The target is a bacterial sulfurtransferase: MLDLSILETLDFDDDGFMTDADAWTPEIGSAIAHVLEIELTDRHWEVIEFSREEYSENGDAPTLRRITKRLNLPTKELYGLFPGGPAKIAAKIAGLPKPTGCI

The starting binder is a nanobody (VHH): EVQLVESGGGVVQPGRSLRLSCAASGFNIGQYTMHWVRQAPGKGLEWIGNIGLSGSTYYNPSLKSLVTISRDDSTNTLYLQMNSLRAEDTAIYYCARYSYSSNILQYWGKGTLVTVSS

The site is mostly helical and strongly acidic. Target residues Asp22, Asp42, Glu46, Glu49, Glu53, Glu54 and Glu57 supply carboxylates, against the positive charges of Arg52 and Arg70, while Trp24, Pro26, Trp45, Phe50 and Leu71 offer nonpolar surface. Numbering runs sequentially along each chain and follows no antibody scheme.

All structures and binding outcomes here come from a computational model assessing predicted interfaces, and none is measured. Each round alters the best design so far, the incumbent, and is judged against it.

## Round 1: Gly30Ser and Ser102Pro

Gly30Ser replaces a CDR1 glycine that grazes target Pro26, and Ser102Pro a CDR3 serine with no regular partner. The variant ranks far lower than the starting design. The model cannot place it reliably, so no contacts explain the loss. Proline may distort CDR3 by restricting its backbone, but the two changes are not tested separately.

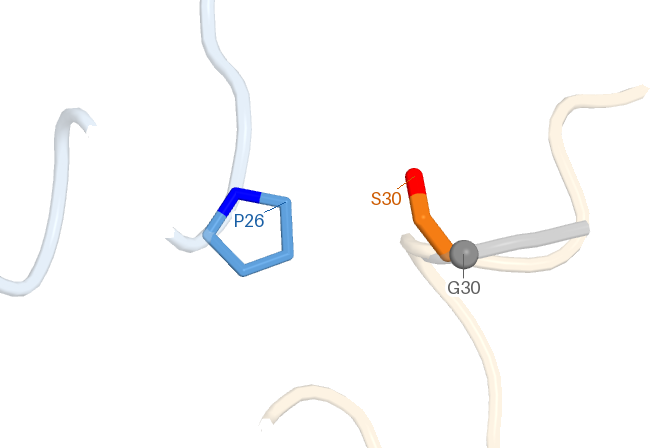
Gly30Ser is laid onto the earlier design's pose beside target Pro26, with the old side chain gray, the new one orange and target residues blue. In every panel, a dashed line is a polar contact in that particular model; the description keeps to bonds found in a majority of the models.

## Round 2: Asn28Lys and Ser54Gly

Asn28Lys alters a CDR1 residue with no lasting contact, while Ser54Gly removes a CDR2 side chain resting on target Trp45. The predicted effect is positive, and both changes enter the incumbent. Lys28 hydrogen-bonds to the backbone of target Asp22. Gly54 only brushes Trp45, but nearby binder Ser56 gains a hydrogen bond to target Asp42. Lysine may suit the acidic surface, or glycine may let CDR2 settle better; neither can be credited alone.

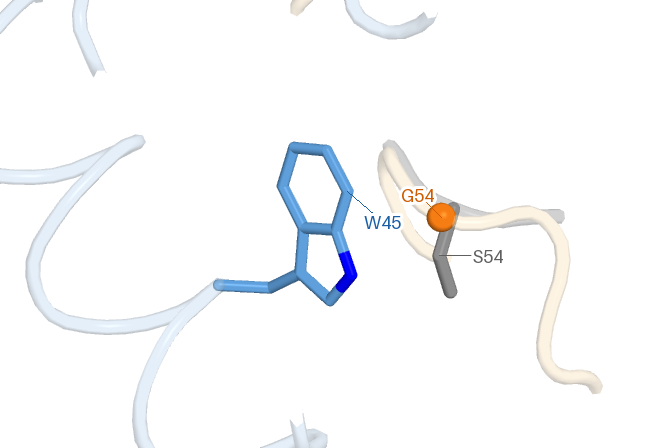
Ser54Gly is shown beside target Trp45.

## Round 3: Ser99Tyr

In CDR3, Ser99Tyr replaces a serine that hydrogen-bonds to target Glu53. By the model, this variant is much less likely to bind. No dependable complex emerges. Tyrosine also has a hydroxyl, but holds it much farther from the backbone, probably too far to reproduce serine's bond.

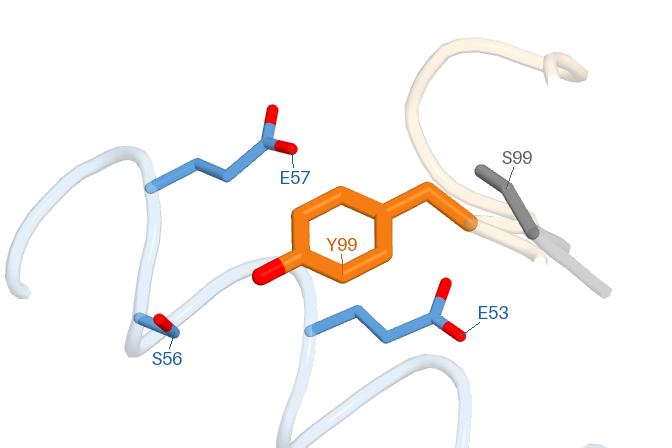
Ser99Tyr is shown with target Glu53, Ser56 and Glu57.

## Round 4: Gly54Arg and Tyr58Pro

Gly54Arg and Tyr58Pro both fall in CDR2, where the glycine skims target Trp45 and the tyrosine lies against target Asp42 and hydrogen-bonds to it. The pair ranks lower. Arg54 contacts both target residues and forms a salt bridge with Asp42, but Pro58 has no stable partner. Binder Ser56 also loses its bond to Asp42, and binder Ser101 its packing against target Glu53. The salt bridge apparently fails to repay these losses.

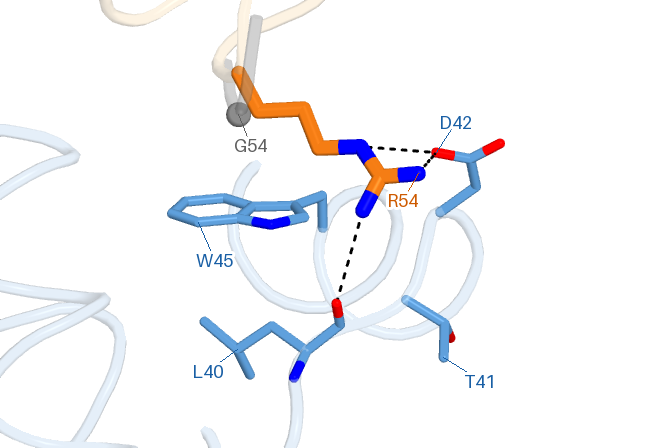
Gly54Arg is shown with target Leu40, Thr41, Asp42 and Trp45.

## Round 5: Tyr58Asp and Tyr100Phe

Tyr58Asp replaces the same partner of target Asp42. Tyr100Phe takes the hydroxyl from a CDR3 ring lying against target Glu46, Glu49, Phe50 and Leu71, at a position whose backbone bonds to target Glu53. The predicted effect is negative. Phe100 keeps all those contacts, whereas Asp58 disengages. The likelier cause is therefore position 58, where a hydrogen-bond donor gives way to a charge that Asp42 would repel.

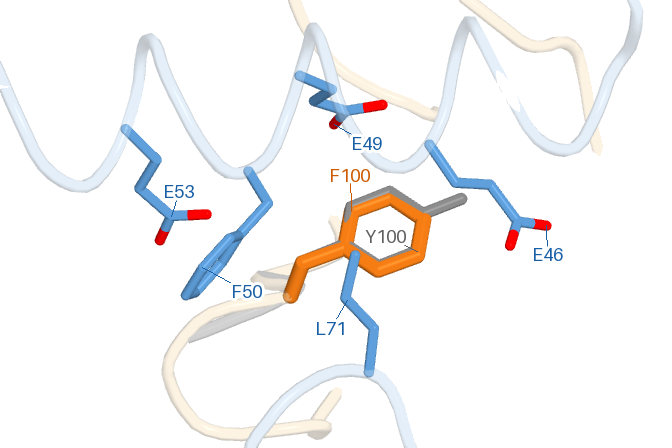
Tyr100Phe is shown among target Glu46, Glu49, Phe50, Glu53 and Leu71.

## Round 6: Tyr100Lys

Tyr100Lys exchanges that ring, with its mix of acidic and nonpolar neighbours, for a flexible cation. The variant ranks far lower, and its placement on the target is uncertain. Despite the surrounding glutamates, this spot seems to call for a broad nonpolar face to cover target Phe50, Leu71 and the carbon stems of the acids.

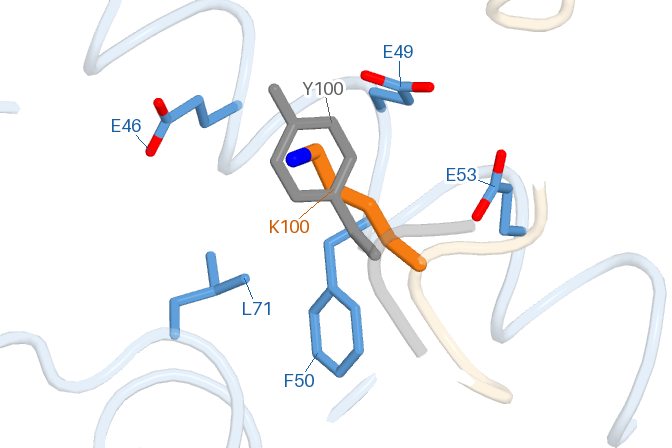
Tyr100Lys is shown among target Glu46, Glu49, Phe50, Glu53 and Leu71.

## Round 7: Gln31His

Gln31His alters a CDR1 residue that leans on target Trp24 and hydrogen-bonds to both its backbone and target Arg52. The model finds the variant more likely to bind, and it becomes the incumbent. His31 makes neither hydrogen bond, but rests against target Trp24 and Pro26. A compact side chain may suit this patch better than flexible glutamine, whose bonds must compete with water.

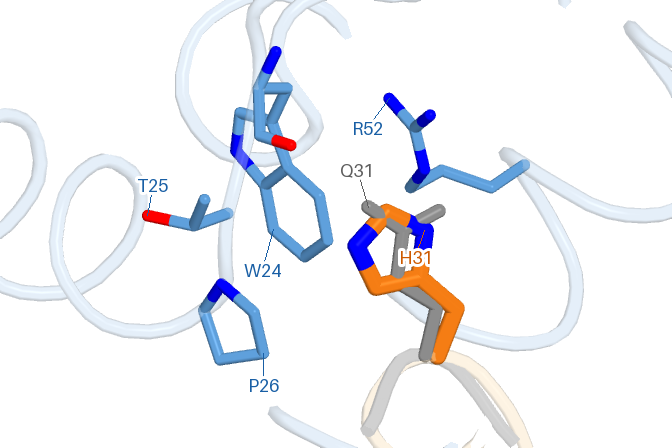
Gln31His is shown with target Trp24, Thr25, Pro26 and Arg52.

## Round 8: Thr33Ser and Leu53Asn

Thr33Ser trims a CDR1 residue that bonds to target Glu49 through both backbone and side chain. Leu53Asn replaces a CDR2 leucine lying across target Trp45 and Glu49. Together they have a strongly negative predicted effect, and the model settles on no binding arrangement. Both remove nonpolar surface near Glu49, which may leave its hydrogen bonds less sheltered, though each change's share is unknown.

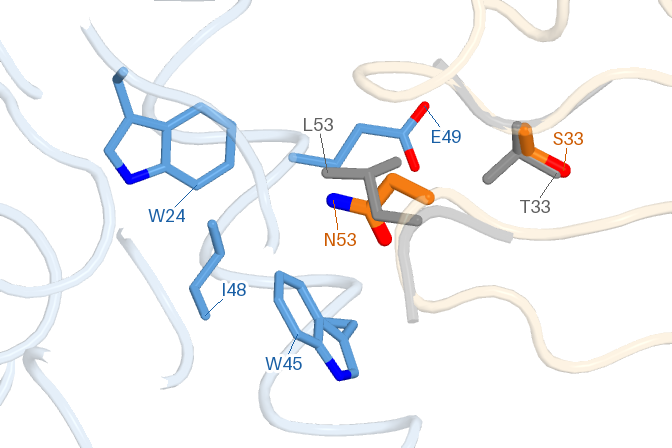
Leu53Asn and Thr33Ser are laid onto the earlier design's pose with target Trp24, Trp45, Ile48 and Glu49.

## Round 9: Tyr100Asp

Tyr100Asp puts a short acid in place of the ring that covers target Glu46, Glu49, Phe50 and Leu71. The design is far less likely to bind, by the model, and yields no trustworthy structure. As with lysine, loss of the ring is a plausible cause, here probably compounded by charge repulsion.

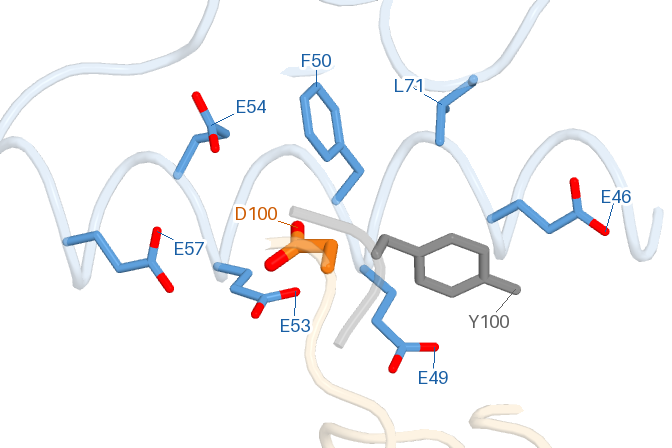
Tyr100Asp is laid onto the earlier design's pose with target Glu46, Glu49, Phe50, Glu53, Glu54, Glu57 and Leu71.

## Round 10: His31Thr

His31Thr substitutes a small branched residue for the ring touching target Trp24 and Pro26. The ranking is about the same, and the incumbent keeps histidine. Thr31 contacts only Trp24, but binder Lys28 gains a bond to that residue's backbone and binder Tyr32 meets target Glu53. These gains may offset the lost contact, and a ring at position 31 appears dispensable.

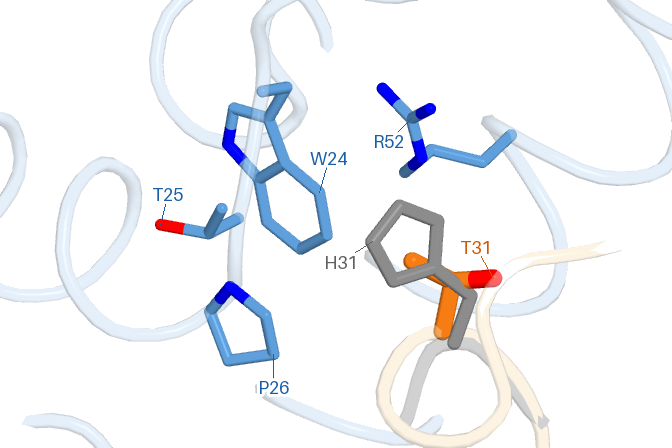
His31Thr is shown with target Trp24, Thr25, Pro26 and Arg52.

## Round 11: Thr33Asp

Thr33Asp replaces the threonine that holds target Glu49 with two hydrogen bonds. The variant ranks far lower, with no reliably modelled interface. A hydroxyl can donate a hydrogen bond to glutamate, whereas a charged aspartate side chain cannot and would presumably repel it.

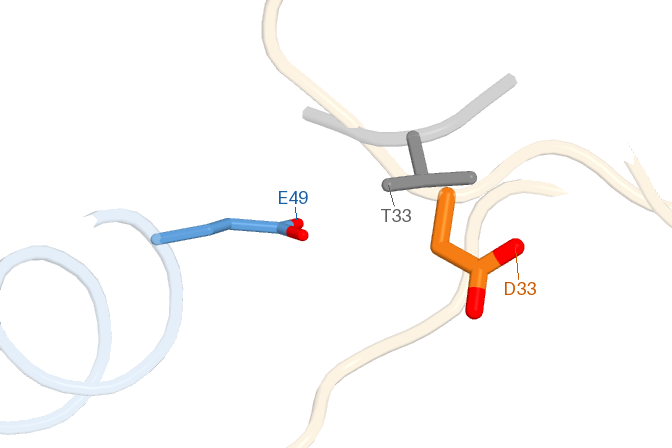
Thr33Asp is shown beside target Glu49.

## Round 12: His31Tyr and Ser56Lys

His31Tyr enlarges the ring on target Trp24 and Pro26, while Ser56Lys replaces a CDR2 hydrogen-bond partner of target Asp42. The predicted effect is strongly negative. Tyr31 retains both contacts and adds a bond to the Trp24 backbone, but Lys56 hardly meets Asp42, and binder Lys28 loses its bond to target Asp22. Suspicion falls mainly on position 56, where lysine may be too long to take over serine's role despite its complementary charge.

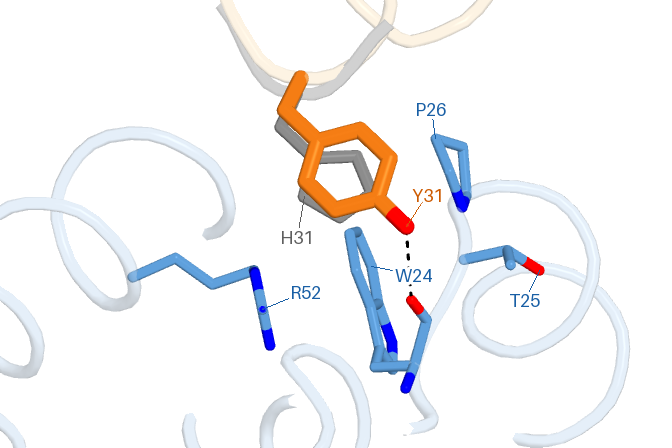
His31Tyr is shown with target Trp24, Thr25, Pro26 and Arg52.

## Round 13: Gly30Thr and Tyr100Phe

Gly30Thr adds a side chain where the binder only grazes target Pro26, and Tyr100Phe again alters the ring beside target Phe50 and Leu71. The pair ranks higher and is carried forward. Thr30 now sits against Pro26 and Phe100 preserves tyrosine's contacts, although binder Lys28 loses its bond to target Asp22. The gain could reflect fuller packing in CDR1, an easier burial of the ring without its hydroxyl, or both. It also strengthens the case against Asp58 in round 5.

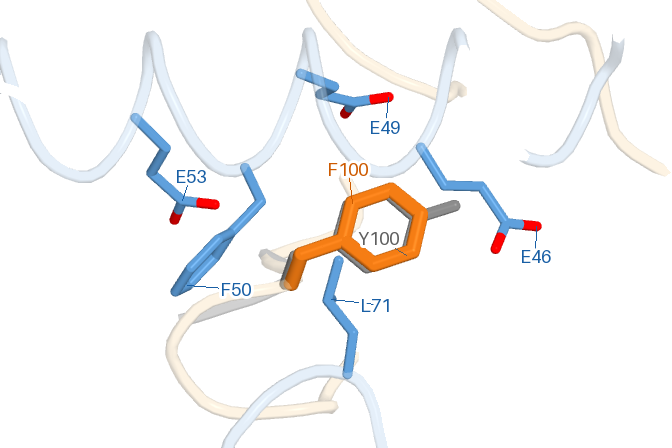
Tyr100Phe is shown with target Glu46, Glu49, Phe50, Glu53 and Leu71.

## Round 14: Ser56Met and Tyr58Phe

Ser56Met and Tyr58Phe remove the two CDR2 hydroxyls that bond to target Asp42. By the model, binding becomes much less likely. Both new side chains touch Asp42, but neither hydrogen-bonds to it. Covering a carboxylate with nonpolar groups probably costs it water without supplying replacement partners.

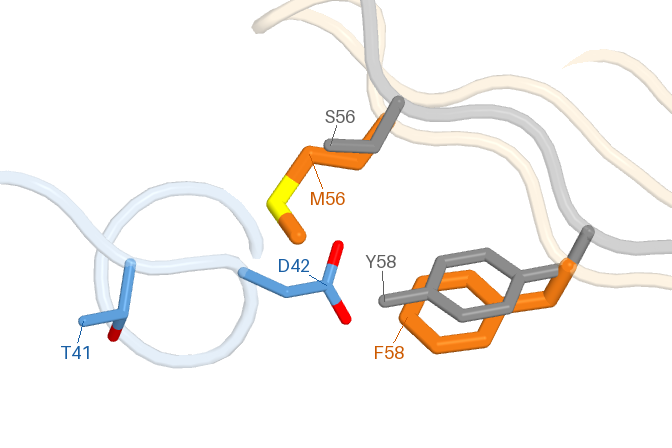
Tyr58Phe and Ser56Met are shown with target Thr41 and Asp42.

## Round 15: His31Ser and Ser99Arg

His31Ser shrinks the residue on target Trp24 and Pro26, and Ser99Arg lengthens the one bonded to target Glu53. The variant ranks far lower. Ser31 makes only glancing contact with target Trp24, Glu49 and Arg52, while Arg99 forms a salt bridge with target Glu57. Binder Lys28 gains bonds to the backbone of target Asp22 and Trp24, and binder Ser101 trades its packing on Glu53 for another hydrogen bond. The added polar contacts seem not to make up for the lost packing and Ser99's bond.

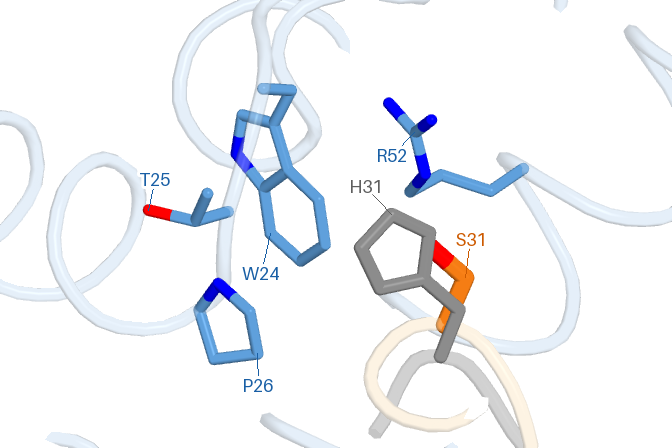
His31Ser is shown with target Trp24, Thr25, Pro26 and Arg52.

## Round 16: His31Trp and Ser99Tyr

His31Trp and Ser99Tyr put large aromatics at the same two positions, facing target Trp24 and Pro26 in one case and Glu53 in the other. The predicted effect is negative. Trp31 leaves Pro26, lies against target Asp22 and Trp24, and bonds to the latter's backbone. Tyr99 rests on target Glu53 and Glu57 without a hydrogen bond. Binder Ser101 gains a bond to Glu53, but loses its packing there and its bond to target Glu54. Tyrosine can thus be accommodated in this setting, though apparently at a cost to CDR3's polar network.

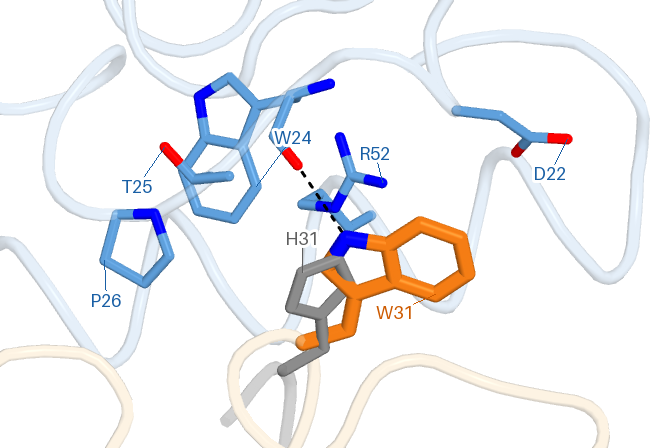
His31Trp is shown with target Asp22, Trp24, Thr25, Pro26 and Arg52.

## Round 17: Ser102Asp

Ser102Asp places an acid where CDR3 lightly touches target Arg70. The model finds the variant far less likely to bind. Asp102 makes no persistent contact, even with the arginine, so contacts alone do not explain so large a drop. Repulsion from the acidic surface as a whole is one possibility.

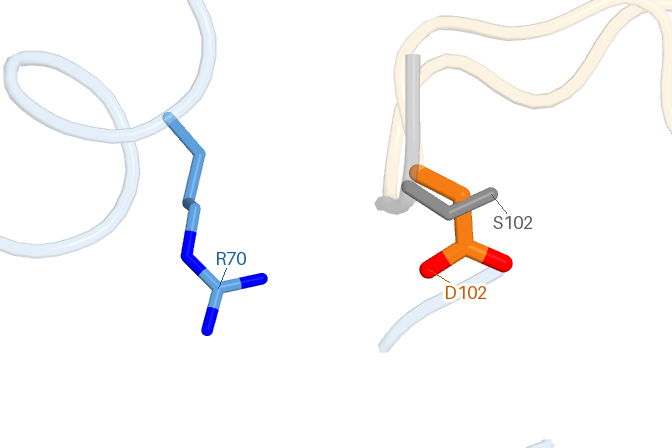
Ser102Asp is shown beside target Arg70.

## The resulting design

The best design carries Asn28Lys, Gly30Thr, Gln31His, Ser54Gly and Tyr100Phe. It ranks far higher than the start, and its interface is predicted with confidence.

Its sequence is: EVQLVESGGGVVQPGRSLRLSCAASGFKITHYTMHWVRQAPGKGLEWIGNIGLGGSTYYNPSLKSLVTISRDDSTNTLYLQMNSLRAEDTAIYYCARYSFSSNILQYWGKGTLVTVSS

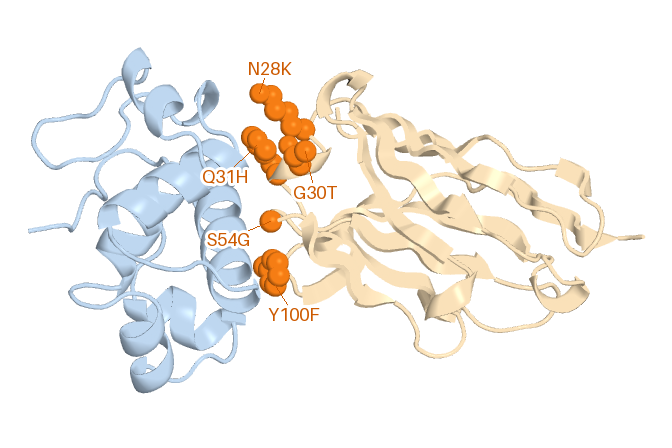
The whole final complex shows the target in pale blue, the binder in pale orange and the side chains that differ from the start as orange spheres.

The predictions favor a binder that meets this target's carboxylates with neutral hydrogen-bond donors. Binder Thr33 serves target Glu49, binder Ser56 and Tyr58 serve target Asp42, and binder Ser99 and Ser101 serve target Glu53. Ser101 also bonds to target Glu54 and Arg70.

For packing, they favor an aromatic ring at binder position 100 against target Phe50 and Leu71, with leucine retained at 53 against target Trp45. Histidine or threonine at binder position 31 suits target Trp24. Binder Thr30, on target Pro26, belongs to a favored pair of changes, as do Lys28 and Gly54, but none is tested alone.

The predictions disfavor new acids on the binding loops, either charge at position 100, and long or nonpolar replacements for the hydroxyl donors. Positive charge is no general remedy on this acidic site: both variants that gain a salt bridge also give up existing hydrogen bonds, and both rank lower.